# Mutations at the interface of a nanobody with a Rap1a immunity protein domain

The target is a Rap1a immunity protein domain-containing protein.

Target sequence: MKKLIIIFLALIATPYGHAGTLNWYRVNCIEDSSKVGICNAVVSSTISGIISGYAVADKKPFFCENRYFASEYLHTANRFKPYAKSLTENTYTIKQQKSILLSDFIVEYLKSDLPLEECSDK

Starting nanobody, numbered sequentially along the chain: EVQLVESGGGLVQPGGSLRLSCAASGRTFRFVVMGWYRQAPGKGRELVAGIIIGFDLPGYADSVKGRFTISRDNAKNTLYLQMNSLRPEDTAVYYCAFKRVTVRGGPVENYQYWGQGTLVTVSS

A model of the two together, with the target as the first chain:
Amino acid sequence: MKKLIIIFLALIATPYGHAGTLNWYRVNCIEDSSKVGICNAVVSSTISGIISGYAVADKKPFFCENRYFASEYLHTANRFKPYAKSLTENTYTIKQQKSILLSDFIVEYLKSDLPLEECSDK
Amino acid sequence: EVQLVESGGGLVQPGGSLRLSCAASGRTFRFVVMGWYRQAPGKGRELVAGIIIGFDLPGYADSVKGRFTISRDNAKNTLYLQMNSLRPEDTAVYYCAFKRVTVRGGPVENYQYWGQGTLVTVSS
Repeated sequence: MKKLIIIFLALIATPYGHAGTLNWYRVNCIEDSSKVGICNAVVSSTISGIISGYAVADKKPFFCENRYFASEYLHTANRFKPYAKSLTENTYTIKQQKSILLSDFIVEYLKSDLPLEECSDK
Repeated sequence: EVQLVESGGGLVQPGGSLRLSCAASGRTFRFVVMGWYRQAPGKGRELVAGIIIGFDLPGYADSVKGRFTISRDNAKNTLYLQMNSLRPEDTAVYYCAFKRVTVRGGPVENYQYWGQGTLVTVSS
């Protein structure tokens, strides 16, 4: 159990494979449909890491974590991708996308999905 | 249910300054972008300045770089445009726009909210 947790955290912490820029996500996950598995895994692992970080800090997350339980793996990724597509295609310049870390963008996504005050409905 | 109200427009001499404000009223949401647009007589509407919320990444049209500054007050959901060294070609109706993008377990929903505009006239 402790050994599996360490291995999983090490995979999440590799910034070049999974903590790239929003521009990386646009090119490899929005404009390229051949990498669906990796793209879904990057988003879900990032969200799981954020939830785990709150748990380690003995804090509650600022977002509706029940919408991002592990059983929601593909649903989580499928909610994020249309959001990212809307912002990368219609709102952010390419220069801006190159300066935004994907992990920071995922945090903004979590802030923008449902307001925290509405979480109790589920 | 969100209403945007601009203020601060008026008549000013060339070289002068104005500060535009845009306040959201009603139930407000977390917006992803806030921006200023302008429309000069006989021309199309153009982006003047925008800020990406959460990253504090301002962007400016080339025609206003170094003269205009976009900023916001997080506590009041208010957007500002400080316009310095104004020129006659800055004469336009200025609009603020706030964009919200949401996902609710279905299709992405995009909402863009516009103010009614405030006239800026730069003239002797």

All structures and outcomes are computed, so each change in binding is a prediction rather than a measurement.

## CDR2 and the contacts around target Thr91

Candidate 1 carries I53L, F55I and V108L and scores far below its parent, the starting nanobody. In the parent, Phe55 of CDR2 lies against target Ile100, Asp104, Phe105 and Glu108, while Ile53 grazes target Glu108 and Val108 meets target Pro82. The candidate cannot be placed reliably on the target. Loss of the aromatic ring is a plausible cause, but no mutation is isolated.

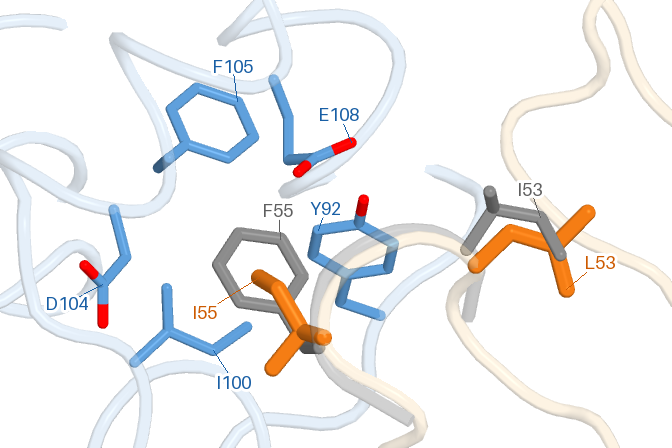
F55I and I53L near target Ile100, Phe105 and Glu108, with old side chains in gray, new ones in orange and target residues in blue. Only one of the repeated predictions is pictured each time, with dashes for its possible hydrogen bonds; some don't hold up in repeat predictions, and the text doesn't count them.

Candidate 2, with G54N and K99H, scores about level with the parent, which is retained. Asn54 adds a hydrogen bond to target Glu108, while His99 in CDR3 replaces the lysine's hydrogen bond to target Thr91 with packing. These and other shifts may offset one another.

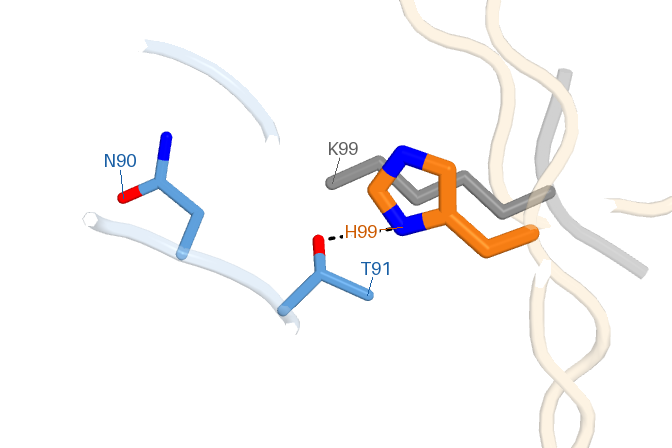
K99H beside target Asn90 and Thr91.

Candidate 3 combines V32D, V33T and N110K, scores above the parent and replaces it. In CDR1, Asp32 keeps the contact with target Leu87, and Thr33 reaches target Tyr92 as well as Thr91. However, binder positions 110 and 99 lose their hydrogen bonds to target Ser86 and Thr91, respectively, so the contacts do not readily explain the gain.

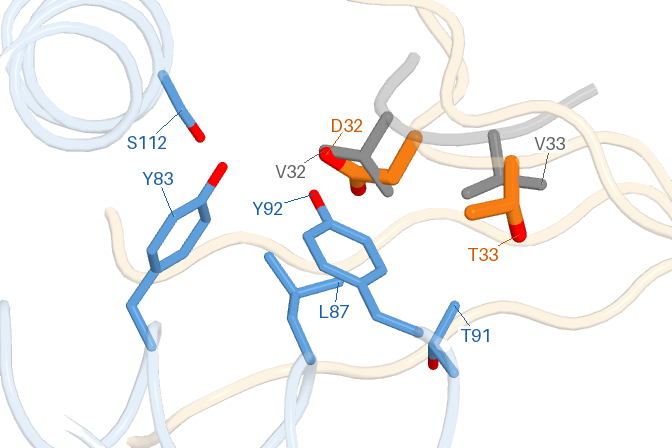
V33T and V32D with target Leu87, Thr91 and Tyr92.

## Packing near target Phe105, Tyr83 and Tyr92

With F55R and V103Y, candidate 4 scores far below the new parent, and its binding mode is uncertain. Arginine brings a charge to the site bordered by target Ile100 and Phe105. Tyrosine may be too large where Val103 fits against target Tyr83 and Asp113.

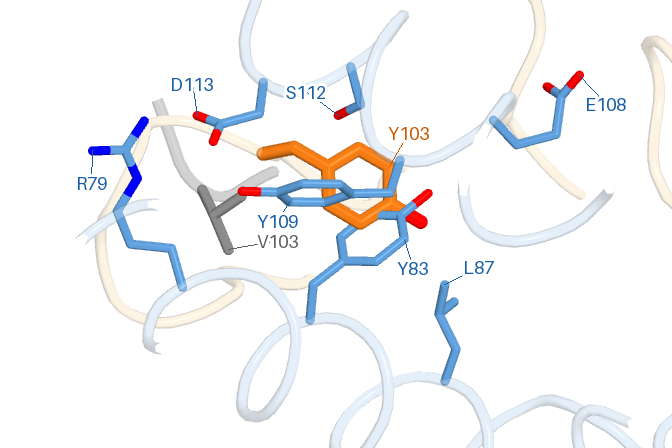
V103Y laid onto the parent's pose, among target Arg79, Tyr83, Tyr109 and Asp113.

Candidate 5 introduces T33S and V108F and scores below the parent. Without threonine's methyl group, Ser33 only brushes target Thr91 and Tyr92. Phe108 adds target Tyr83 to the existing Pro82 contact, but this extra surface may not compensate for looser CDR1 packing.

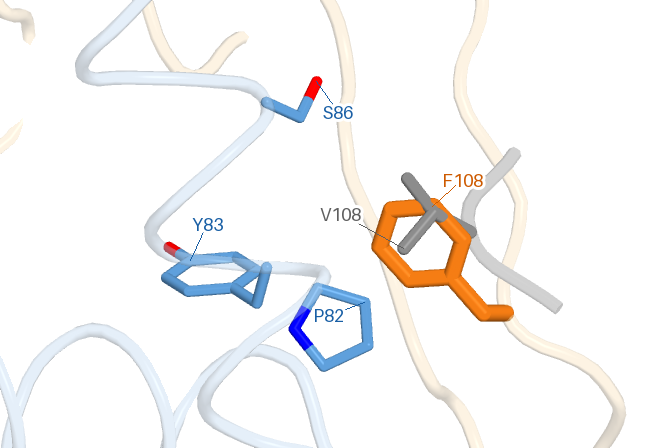
V108F beside target Pro82, Tyr83 and Ser86.

Candidate 6, carrying T33Y and G59M, scores below the parent. Tyr33 holds target Thr91 but loses Tyr92, and Met59 makes only glancing contacts around target Gln96. Together with candidate 5, this suggests that the small, branched threonine suits binder position 33.

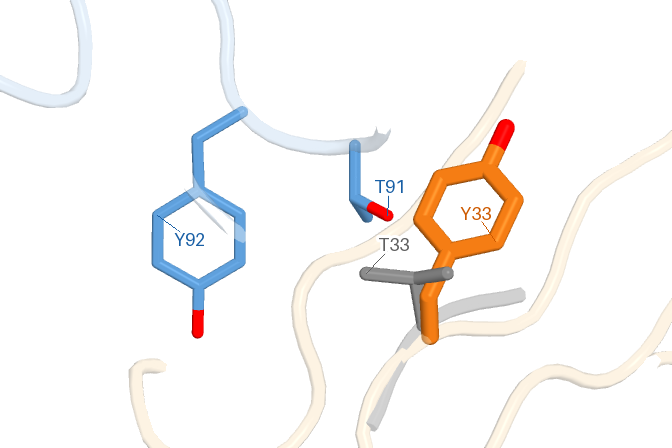
T33Y with target Thr91 and Tyr92.

F55H, K99S and V108K give candidate 7, which scores far below the parent and has no dependable placement. His55 is smaller and more polar than the ring it replaces beside target Phe105, and Lys108 puts a charge where valine meets target Pro82. Either could weaken hydrophobic packing, whereas the parent's Lys99 only skims target Asn90.

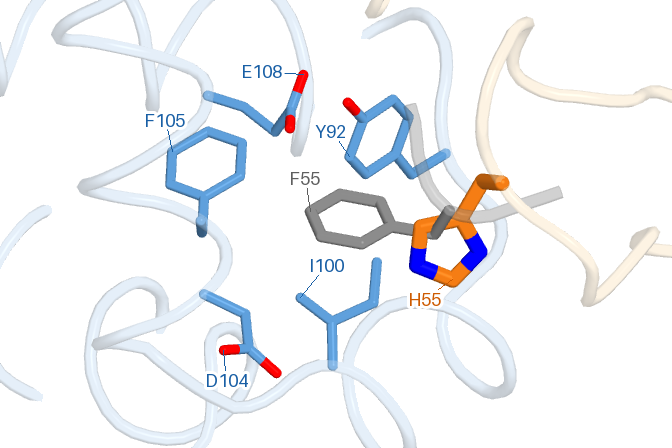
F55H laid onto the parent's pose, near target Ile100, Asp104, Phe105 and Glu108.

Candidate 8 pairs D32L with K110N and scores far below the parent. The parent's Asp32 rests against target Leu87, and its Lys110 lies loosely by target Ser86 and Asn90. No reliable complex emerges, which the contacts do not explain: the starting nanobody accommodates a hydrophobic residue 32 alongside Asn110.

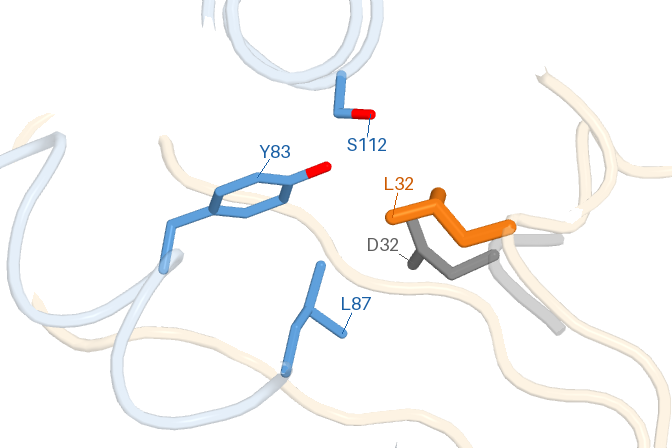
D32L near target Tyr83, Leu87 and Ser112.

## The CDR3 tip and target Ser112 to Glu118

Candidate 9, with K99T and R104S, scores far below the parent and cannot be positioned with confidence. Lys99 has little contact to lose, but Arg104 forms a salt bridge with target Glu118. A short, neutral serine cannot replace that pairing, making R104S the likelier cause.

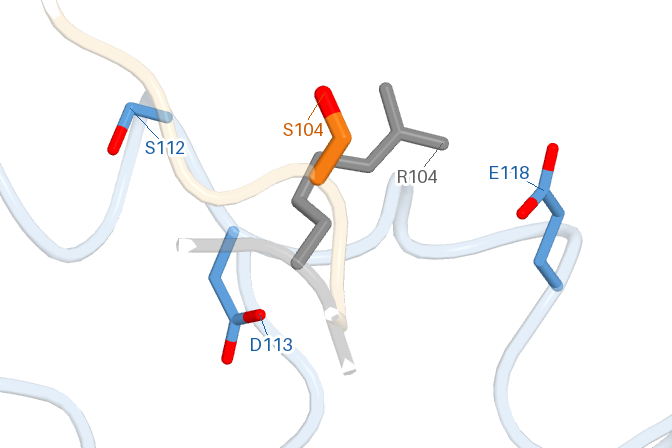
R104S with target Ser112, Asp113 and Glu118.

Candidate 10 carries L57Y, R104K and G106Y and scores far below the parent, with its placement unresolved. The parent's Leu57 fits against target Gln96 and Ile100, while Gly106 has no stable partner. Lys104 preserves the charge that pairs with target Glu118, so either arginine's shape matters or the added tyrosines are poorly accommodated.

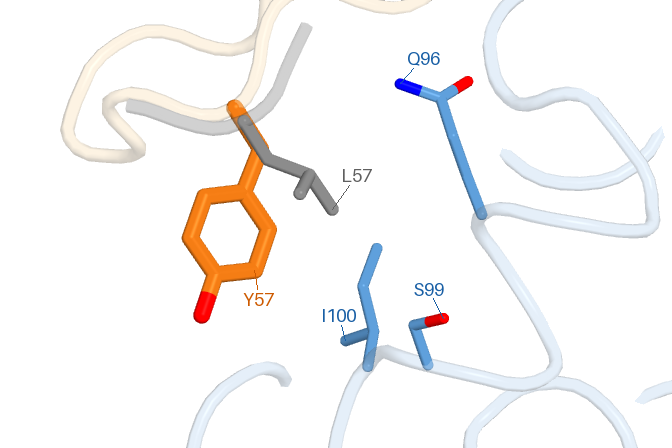
L57Y beside target Gln96, Ser99 and Ile100.

With F55Y and R104N, candidate 11 scores far below the parent and yields no trustworthy pose. Asn104 cannot form the salt bridge to target Glu118, and the Tyr55 hydroxyl may be costly to bury near target Ile100 and Phe105. The two effects cannot be separated.

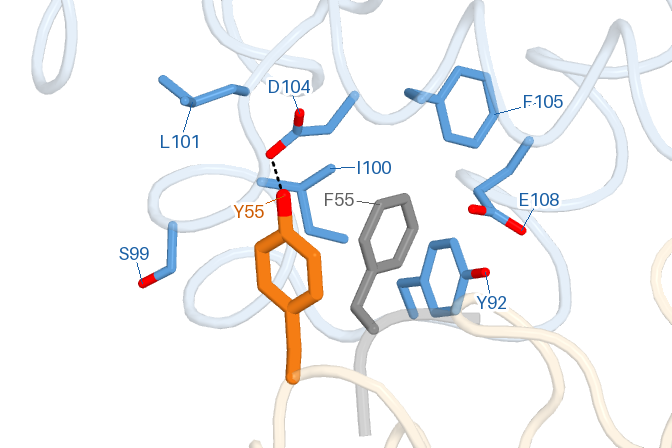
F55Y among target Ile100, Asp104, Phe105 and Glu108.

Candidate 12 combines I52V and R104H and scores below the parent. Val52 retains the contacts with target Tyr92 and Gln96, although nearby binder Phe55 loses target Phe105. His104 exchanges the salt bridge to target Glu118 for a hydrogen bond between its backbone and that of target Ser112, probably a poor trade.

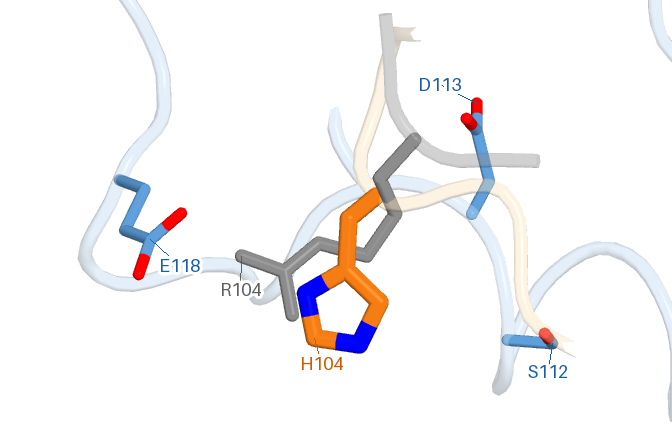
R104H with target Ser112, Asp113 and Glu118.

Candidate 13, bearing T33S and V103Y, scores far below the parent and has no well-defined binding mode. Ser33 is compatible with a modelled complex in candidate 5, whereas both Tyr103 candidates lack a reliable one. This points to crowding where Val103 meets target Tyr83 and Asp113.

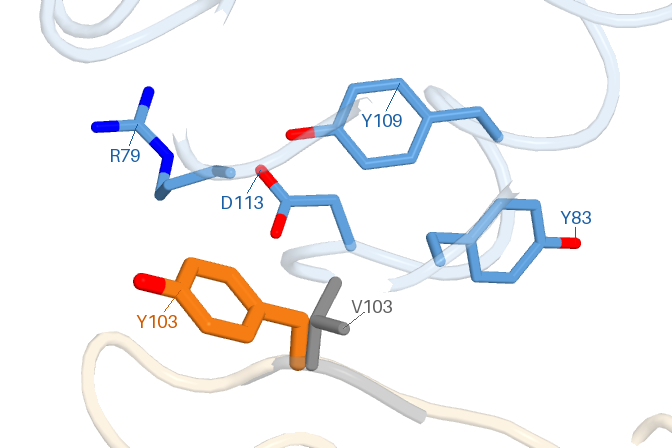
V103Y among target Arg79, Tyr83, Tyr109 and Asp113.

## Contacts around target Asn90, Glu108 and Arg79

Candidate 14 introduces K99H and E109L, scores above the parent and is carried forward. His99 lies against target Thr91, where lysine only skims Asn90. In the binder framework, Tyr37 gains a hydrogen bond to the target Asn90 backbone and Leu47 meets target Thr91, which Thr33 releases. Closer seating on this loop may explain the gain. Binder residue 109 has no steady contact before or after, but an indirect contribution remains possible.

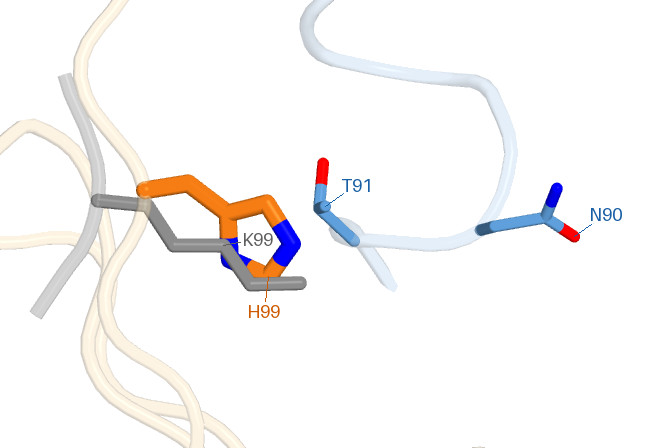
K99H next to target Asn90 and Thr91.

With G54N and G105A, candidate 15 scores above the parent and succeeds it. Asn54 supplies an amide that touches and hydrogen-bonds to target Glu108, which glycine hardly reaches. Ala105 loses a backbone hydrogen bond to target Asp113, but Arg104 gains packing against target Glu118 and Lys110 bonds to the target Glu89 backbone. Since G54N also appears in the level-scoring candidate 2, any benefit from it may depend on the surrounding sequence.

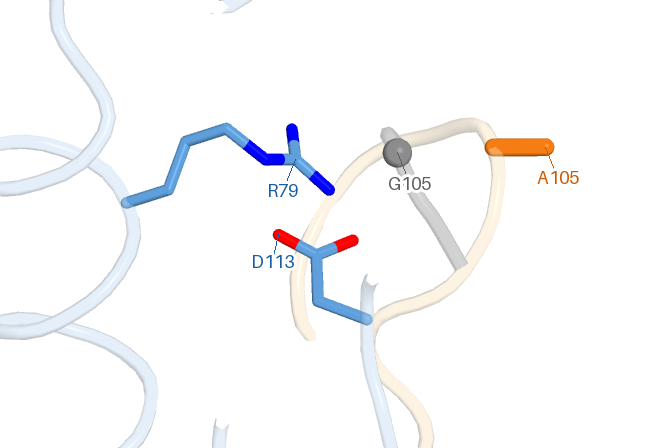
G105A near target Arg79 and Asp113.

Candidate 16 carries V103L, G106Y and V108A and scores far below the parent. Leu103 keeps most of valine's contacts but loses target Ser112. Tyr106 touches target Asn78 in place of glycine's backbone hydrogen bond to target Arg79, and Ala108 gives up most packing against target Pro82 and Tyr83. Together these changes probably spoil the fit of CDR3 along the helix.

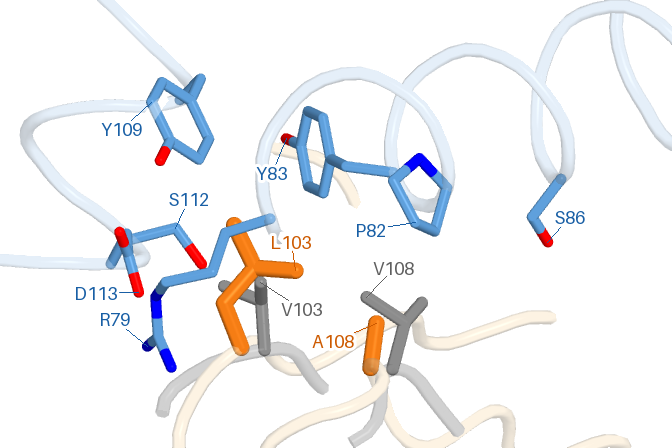
V103L and V108A with target Arg79, Pro82, Tyr83 and Ser112.

R30T, L57F and K110T give candidate 17, which scores far below the parent. Binder residue 30 has no steady contact in either form, and Phe57 keeps leucine's contacts while adding target Ser99. Thr110 bonds to target Ser86 but lacks lysine's hydrogen bonds to the target backbone at Ser86 and Glu89. Binder Leu47 and Val108 also lose target Thr91 and Tyr83, respectively, suggesting a wider loosening.

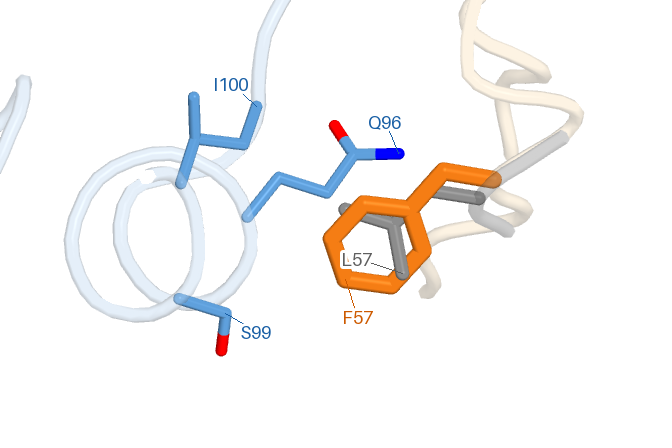
L57F beside target Gln96, Ser99 and Ile100.

## The whole interface

Candidate 15 is the best design overall and scores far above the starting nanobody in predicted binding, with a confidently modelled interface. It carries V32D, V33T, G54N, K99H, G105A, E109L and N110K.

Final sequence: EVQLVESGGGLVQPGGSLRLSCAASGRTFRFDTMGWYRQAPGKGRELVAGIIINFDLPGYADSVKGRFTISRDNAKNTLYLQMNSLRPEDTAVYYCAFHRVTVRAGPVLKYQYWGQGTLVTVSS

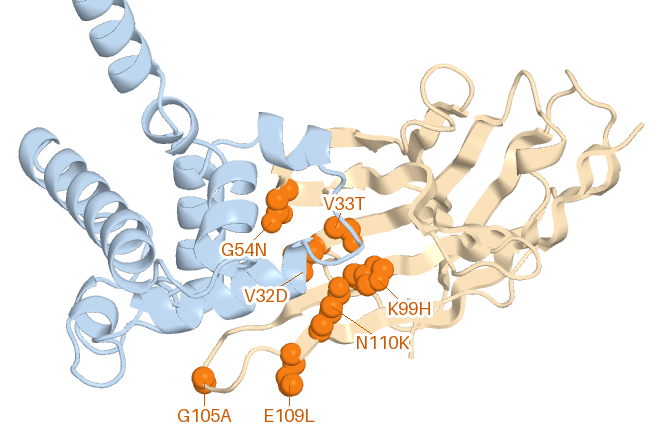
The final complex, with the target in pale blue, the binder in pale orange and side chains that differ from the start as orange spheres.

Because every candidate combines mutations, preferences at single positions are inferences. The predictions favor closely fitted hydrophobic side chains: Phe55 against target Ile100 and Phe105, Ile52 and Leu57 around target Gln96, and compact valines at 101, 103 and 108 around target Tyr83. They also favor Arg104, which pairs with target Glu117 and Glu118 in the final model.

Along target Ser86 to Tyr92, the favored set is Asp32, a small branched Thr33, a His99 ring against target Thr91 and a long Lys110 reaching the target backbone, supported by framework Tyr37 and Leu47. Asn54 provides a hydrogen bond to target Glu108.

The predictions argue against replacing Phe55 or Arg104, even conservatively, enlarging Leu57, Val103 or Gly106, and changing the size of Thr33 or Val108. Shortening Lys110 is also disfavored once Thr33 is in place.